Minibinder variants against a non-heme iron oxygenase ferredoxin subunit

The target was the ferredoxin subunit of a non-heme iron oxygenase.

Target sequence: MAGHRIADFASIAPGTTRPYKLDGVDILLCNVGGEFYAIEDYCTHDGAPLDAGTLNGRCILCPRHGATFDVTTGEALTLPAVMPVPSFPVRREGDELIVEL

Starting binder sequence: SNGMREYTIEEIREQIQAILMAFYNDYDDEEVKEKVLDFLEALEEMIKESPKLDEEGQKEHIMDLFMALNALIDELDEILERRAQ

Modelled complex:
Amino acid sequence: MAGHRIADFASIAPGTTRPYKLDGVDILLCNVGGEFYAIEDYCTHDGAPLDAGTLNGRCILCPRHGATFDVTTGEALTLPAVMPVPSFPVRREGDELIVEL
Amino acid sequence: SNGMREYTIEEIREQIQAILMAFYNDYDDEEVKEKVLDFLEALEEMIKESPKLDEEGQKEHIMDLFMALNALIDELDEILERRAQ
Repeated sequence: MAGHRIADFASIAPGTTRPYKLDGVDILLCNVGGEFYAIEDYCTHDGAPLDAGTLNGRCILCPRHGATFDVTTGEALTLPAVMPVPSFPVRREGDELIVEL
Repeated sequence: SNGMREYTIEEIREQIQAILMAFYNDYDDEEVKEKVLDFLEALEEMIKESPKLDEEGQKEHIMDLFMALNALIDELDEILERRAQ
């Protein structure tokens, strides 16, 4: 598996997210209190982009109908979401993050 | 299947009510209100009937409920889009 390097992650403030397109996949990089997590950037309920949503702790709120997901695992937390979003390992190497697709 | 969130019956009742009451309260539309109330009535009937089934039947009821909820939300969105035109 080739890691994808992100060098601009330091500009992502805690409690915020930033979308990336990595190898054709839409990824949402989430800063949870200084720790970074990566999930696919779509709501499994209706396909809405999660980057338009609000991050509160480790929960991302989909803006359409209020589904929430745990960004650390991709798990669906509230209806109408039932299925998880894919999540991807993230590790830090110096001044870069490595996202494993 | 493996990763699908398992909701308790109480979570299902509370959360579906919250979703649908947002439609009911936020829009002054008779068709929307009627469909919300009909679904909530059907939800209570499903919850009442579910314990009479074996474990497999209960899981089928819950999956049918989630599919019906998604279909209703889509329908409510369509109604409101028509009204906005």

All structures here, and every gain, loss or lack of change in affinity, were computed rather than measured.

1. The first mutant, I73W, came out far behind the starting binder in the prediction. In the binder's third helix, I73 had nestled against target H45, H65 and P80. With tryptophan there, no reliable binding arrangement emerged, probably because the double ring was too bulky for that space. The starting binder remained the baseline.

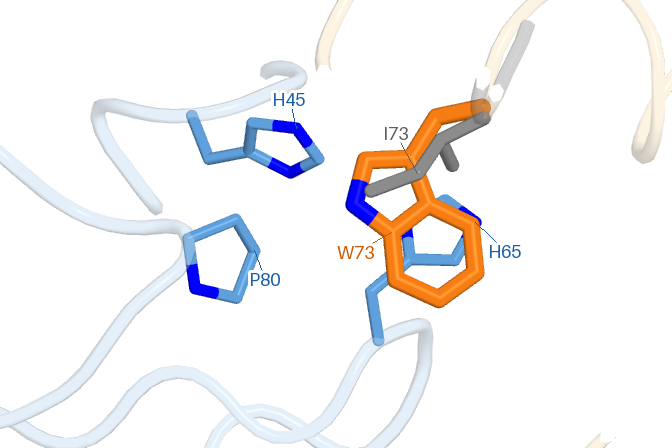
I73W beside target H45, H65 and P80, with the old side chain in gray, the new one in orange and target residues in blue. Each close-up shows one of several predicted models, with close polar atoms joined by dashes; some don't hold up in repeat predictions, and the text doesn't count them.

2. For S1V/L69Y, predicted affinity was much lower, and the binder could not be placed with confidence. Binder S1, at the chain's tip, had made no lasting contact, while L69 in the third helix had grazed target P80. Crowding by tyrosine seemed the likelier cause, but neither mutation was tested alone.

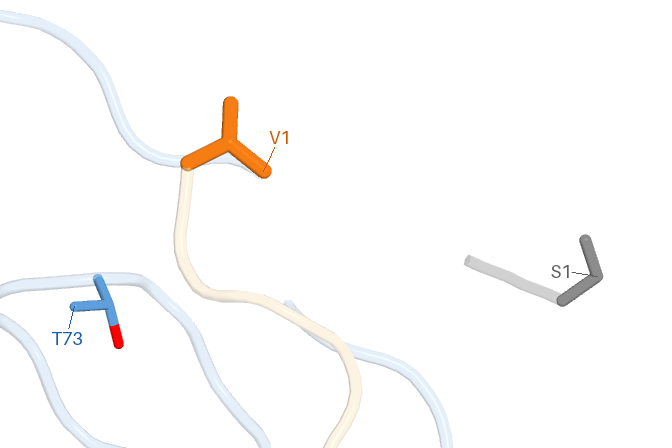
S1V near target T73, with the mutant overlaid on the earlier pose.

3. Y7L was expected to reduce affinity sharply. From the binder's opening loop, Y7 had rested against target T78 and L79 and hydrogen-bonded to the backbone of T78, L79 and A81. A leucine side chain cannot form such bonds and has a shorter reach, which may explain why no convincing complex formed.

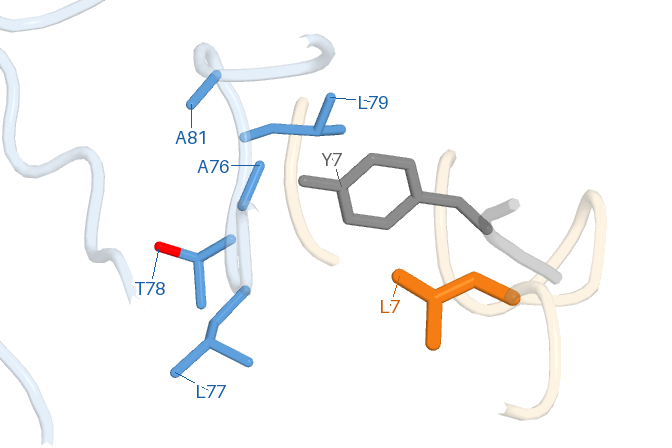
Y7L superimposed on the earlier pose, with target A76, L77, T78, L79 and A81.

4. Y7F/I16K also fell far behind in the prediction, leaving the binding mode uncertain. Phenylalanine kept the ring of binder Y7 but lacked its hydrogen-bonding hydroxyl. Lysine put a charge in the first helix, where I16 had leaned on the hydrophobic target L79. Either change could have been responsible.

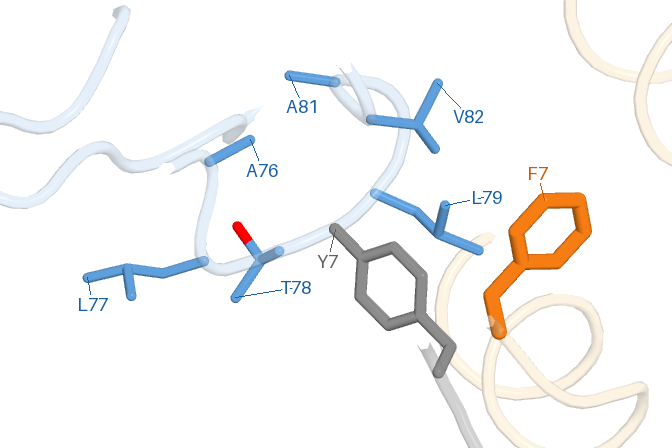
Y7F among target A76, L77, T78, L79, A81 and V82.

5. With N70H, predicted affinity was higher. N70, in the binder's third helix, had hydrogen-bonded to target H45. Histidine instead lay against H45 and bonded to the backbone of target P80, so its ring apparently helped by offering both a packing surface and a polar group. This mutant became the baseline.

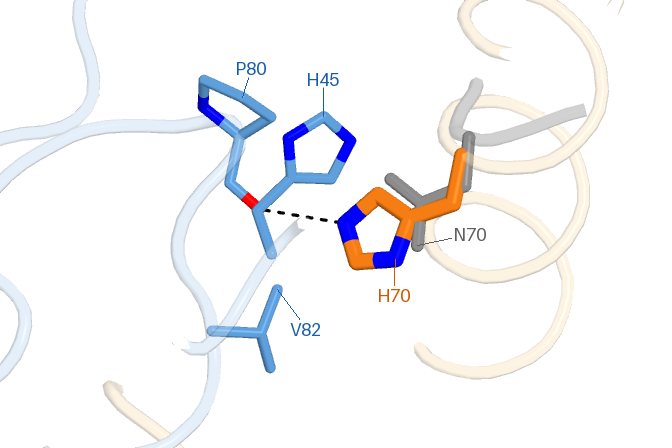
N70H with target H45, P80 and V82.

6. Y7I came out far behind the new baseline in the prediction. Binder Y7 had touched target L77, T78 and L79 while keeping its bonds to the target backbone, whereas isoleucine gave no dependable placement. As with leucine, hydrophobicity alone seemed a poor substitute for tyrosine.

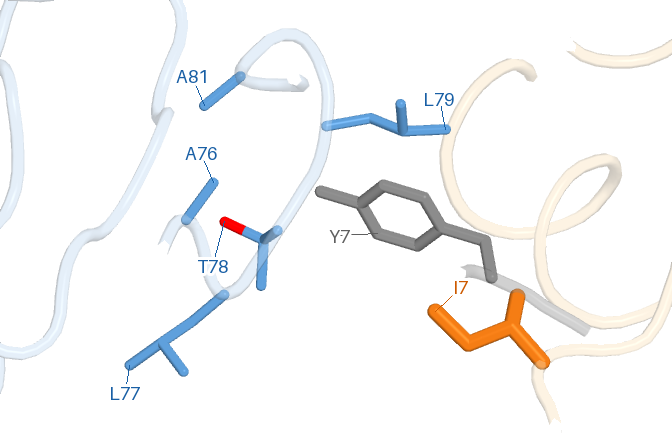
Y7I overlaid on the earlier pose, beside target A76, L77, T78, L79 and A81.

7. R5K/I16T was expected to enhance affinity. In the binder's opening loop, lysine gave up arginine's hydrogen bonds to the backbone of target A76 and L77, but lay along both residues and kept the main-chain bond to target V82. In the first helix, threonine only brushed target L79, where isoleucine had packed. These contacts did not readily explain the gain, and neither mutation could be credited alone. Both were carried into the baseline.

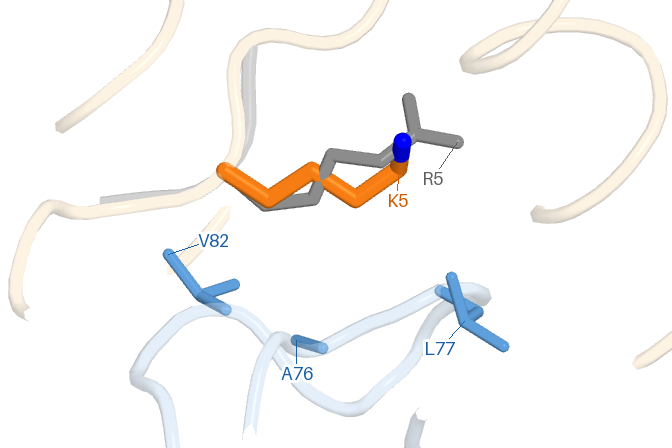
R5K next to target A76, L77 and V82.

8. Predicted affinity was far lower for M4L/T16I, which had no trustworthy bound arrangement. Binder M4, in the opening loop, had covered target V82 and M83, and T16 had only skimmed target L79. Since earlier designs had accommodated I16, suspicion fell on branched leucine replacing flexible methionine, although the pairing left that unproven.

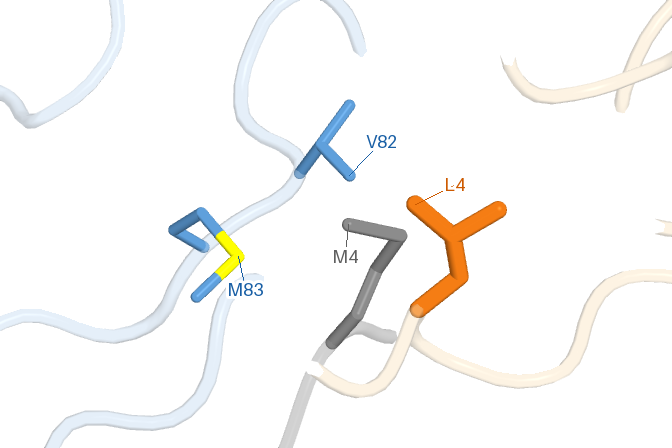
M4L with target V82 and M83, the mutant superimposed on the earlier pose.

9. D64E left predicted affinity about the same. Neither acidic side chain made a persistent target contact from this position in the binder's third helix, so the extra length presumably mattered little. The baseline kept D64.

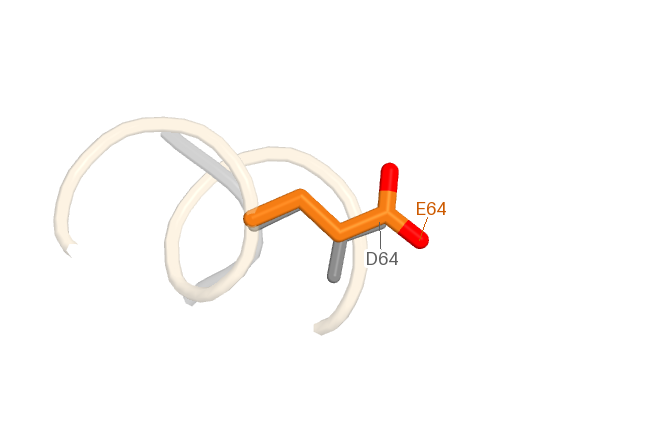
D64E, with no target residue near enough to be drawn.

10. K5F was expected to reduce affinity greatly. Phenylalanine in the binder's loop retained the contact with target A76 and the main-chain bond to V82, but lost lysine's contact with target L77. A rigid, uncharged ring may have suited this spot less than a flexible, charged chain.

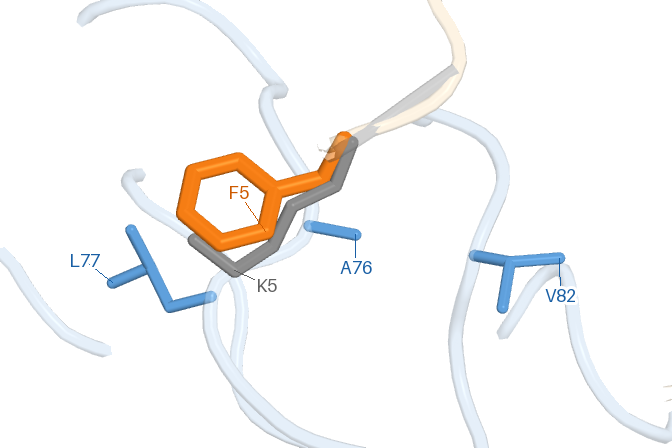
K5F alongside target A76, L77 and V82.

11. K5M likewise finished far behind in the prediction. Methionine met target E75, A76 and V82 in place of lysine's A76 and L77, the main-chain bond survived, and binder Y7 gained contact with target L77. The packing therefore did not explain the drop. Losing a positive charge near the acidic target E75 was one possibility, though no salt bridge to it had appeared.

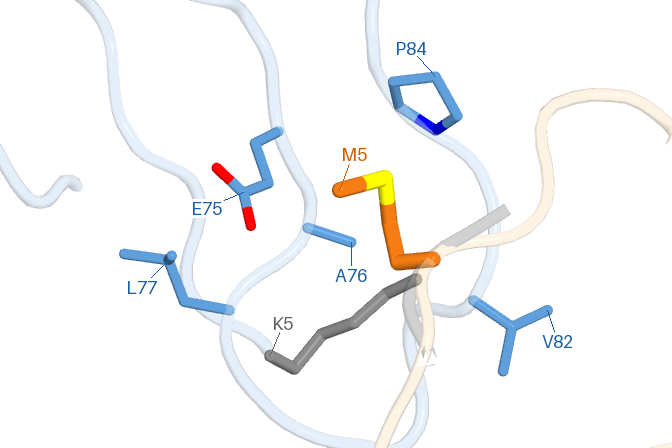
K5M amid target E75, A76, L77, V82 and P84.

12. N2F came out roughly level with the baseline in the prediction. Near the start of the binder, N2 had lightly touched target M83 and P84, and phenylalanine merely grazed M83. The ring apparently found little surface to bury, and the mutation was not kept.

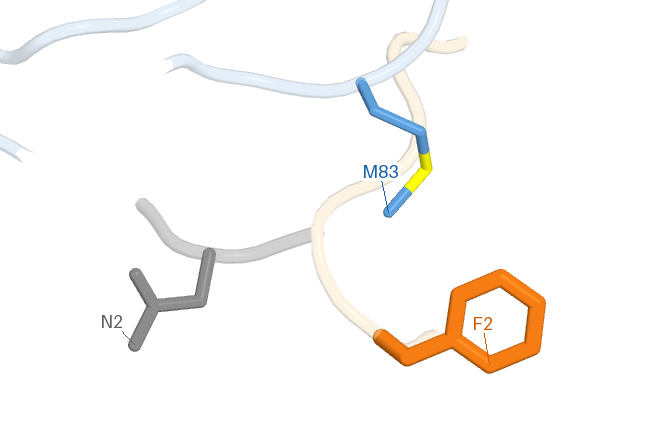
N2F near target M83, with the earlier binder overlaid on the new pose.

13. Y7R/Q15R gave a much lower predicted affinity and no credible complex. Binder Y7 and Q15, the latter in the first helix, had both pressed against target T78 and L79 and bonded to that loop's backbone. Two arginines probably could not reproduce this close fit and may have repelled each other, but their separate effects were unknown.

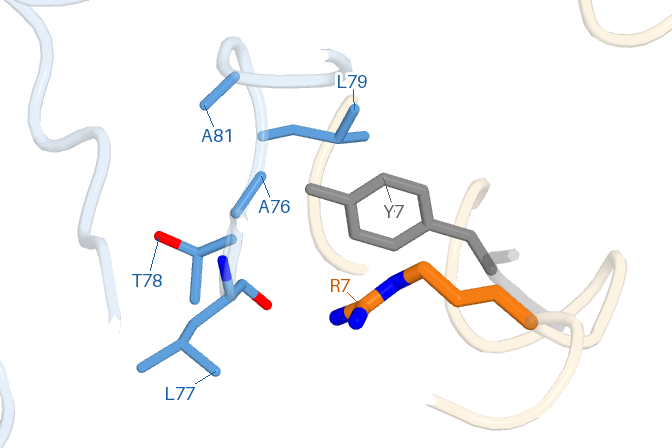
Y7R placed on the earlier pose, with target A76, L77, T78, L79 and A81.

14. The prediction put H70L far behind the baseline. Binder H70 had sat against target H45 and bonded to the backbone of P80, while leucine made only glancing contact with either. Binder I12 gained contact with target L79, but binder I19 and I73 lost theirs with target P80 and H45, respectively. Since both asparagine and histidine had formed hydrogen bonds here, a polar group seemed important for seating the helix.

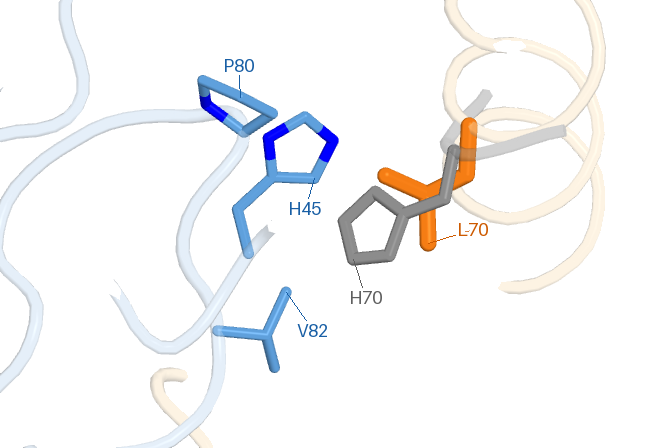
H70L facing target H45, P80 and V82.

15. F66I came out ahead in the prediction. From the binder's third helix, isoleucine contacted target L79 and V82, just as phenylalanine had. Elsewhere, binder K5 now reached target V82 and binder I12 reached target L79, while binder I19 lost contact with target P80. The smaller side chain may have let its neighbors settle more closely around the target loop. This mutant became the baseline.

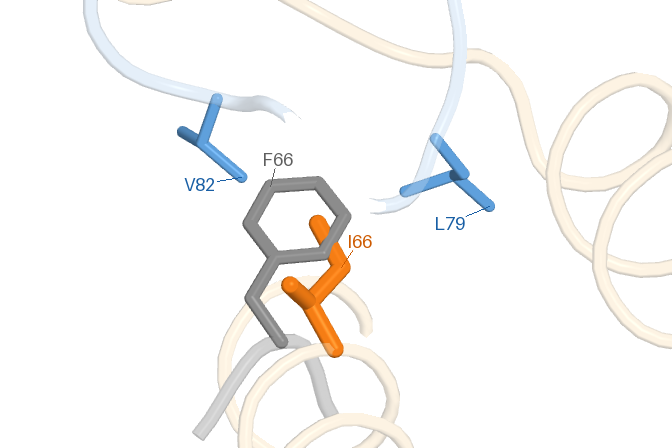
F66I against target L79 and V82.

16. K5F, tried again on this baseline, had a far lower predicted affinity. This time phenylalanine kept the contacts with target A76 and L77 and the main-chain bond, but lacked lysine's packing against target V82. Because a different contact had disappeared each time, the loss of lysine's charged tip seemed a more consistent explanation, and it also fitted K5M. The baseline retained K5.

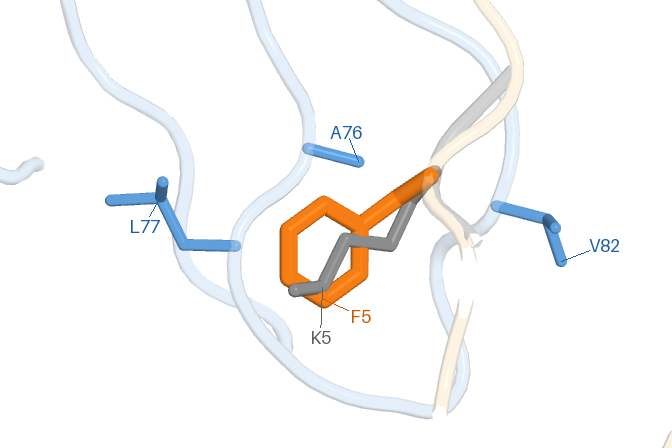
K5F shown with target A76, L77 and V82.

The best design overall carried R5K/I16T/F66I/N70H. It came out far ahead of the starting binder in the prediction, with a confidently modelled interface.

Final binder sequence: SNGMKEYTIEEIREQTQAILMAFYNDYDDEEVKEKVLDFLEALEEMIKESPKLDEEGQKEHIMDLIMALHALIDELDEILERRAQ

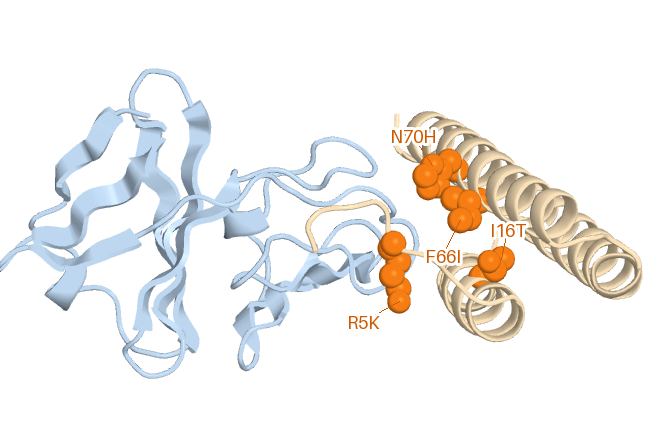
The whole final complex, with the target in pale blue, the binder in pale orange and side chains that differ from the start as orange spheres.

The predictions favored a binder that surrounded the target's loop from A76 to M83 with hydrophobic contacts while hydrogen-bonding to its backbone. Binder Y7 and Q15 did both jobs, and every mutant lacking Y7 fell far behind. Binder I12, I19, I66 and L69 gathered around target L79, with isoleucine preferred to phenylalanine at 66, and binder M4 covered target V82 and M83. Binder position 5 bonded to target V82 through its main chain and appeared to need a flexible, positively charged side chain.

On the neighboring target loops, the predictions favored histidine at binder position 70, touching target H45 while bonding to the backbone of P80, and isoleucine at 73 against target H45, H65 and P80. Binder F23 met target H65, and binder D77 formed a salt bridge with target R64 and a hydrogen bond with H65, though neither position was varied. The changes to avoid in the binder were a bulky ring at 73, an aliphatic residue at 7, and purely hydrophobic replacements at 5 or 70. The peripheral mutations at 2 and 64 made little predicted difference.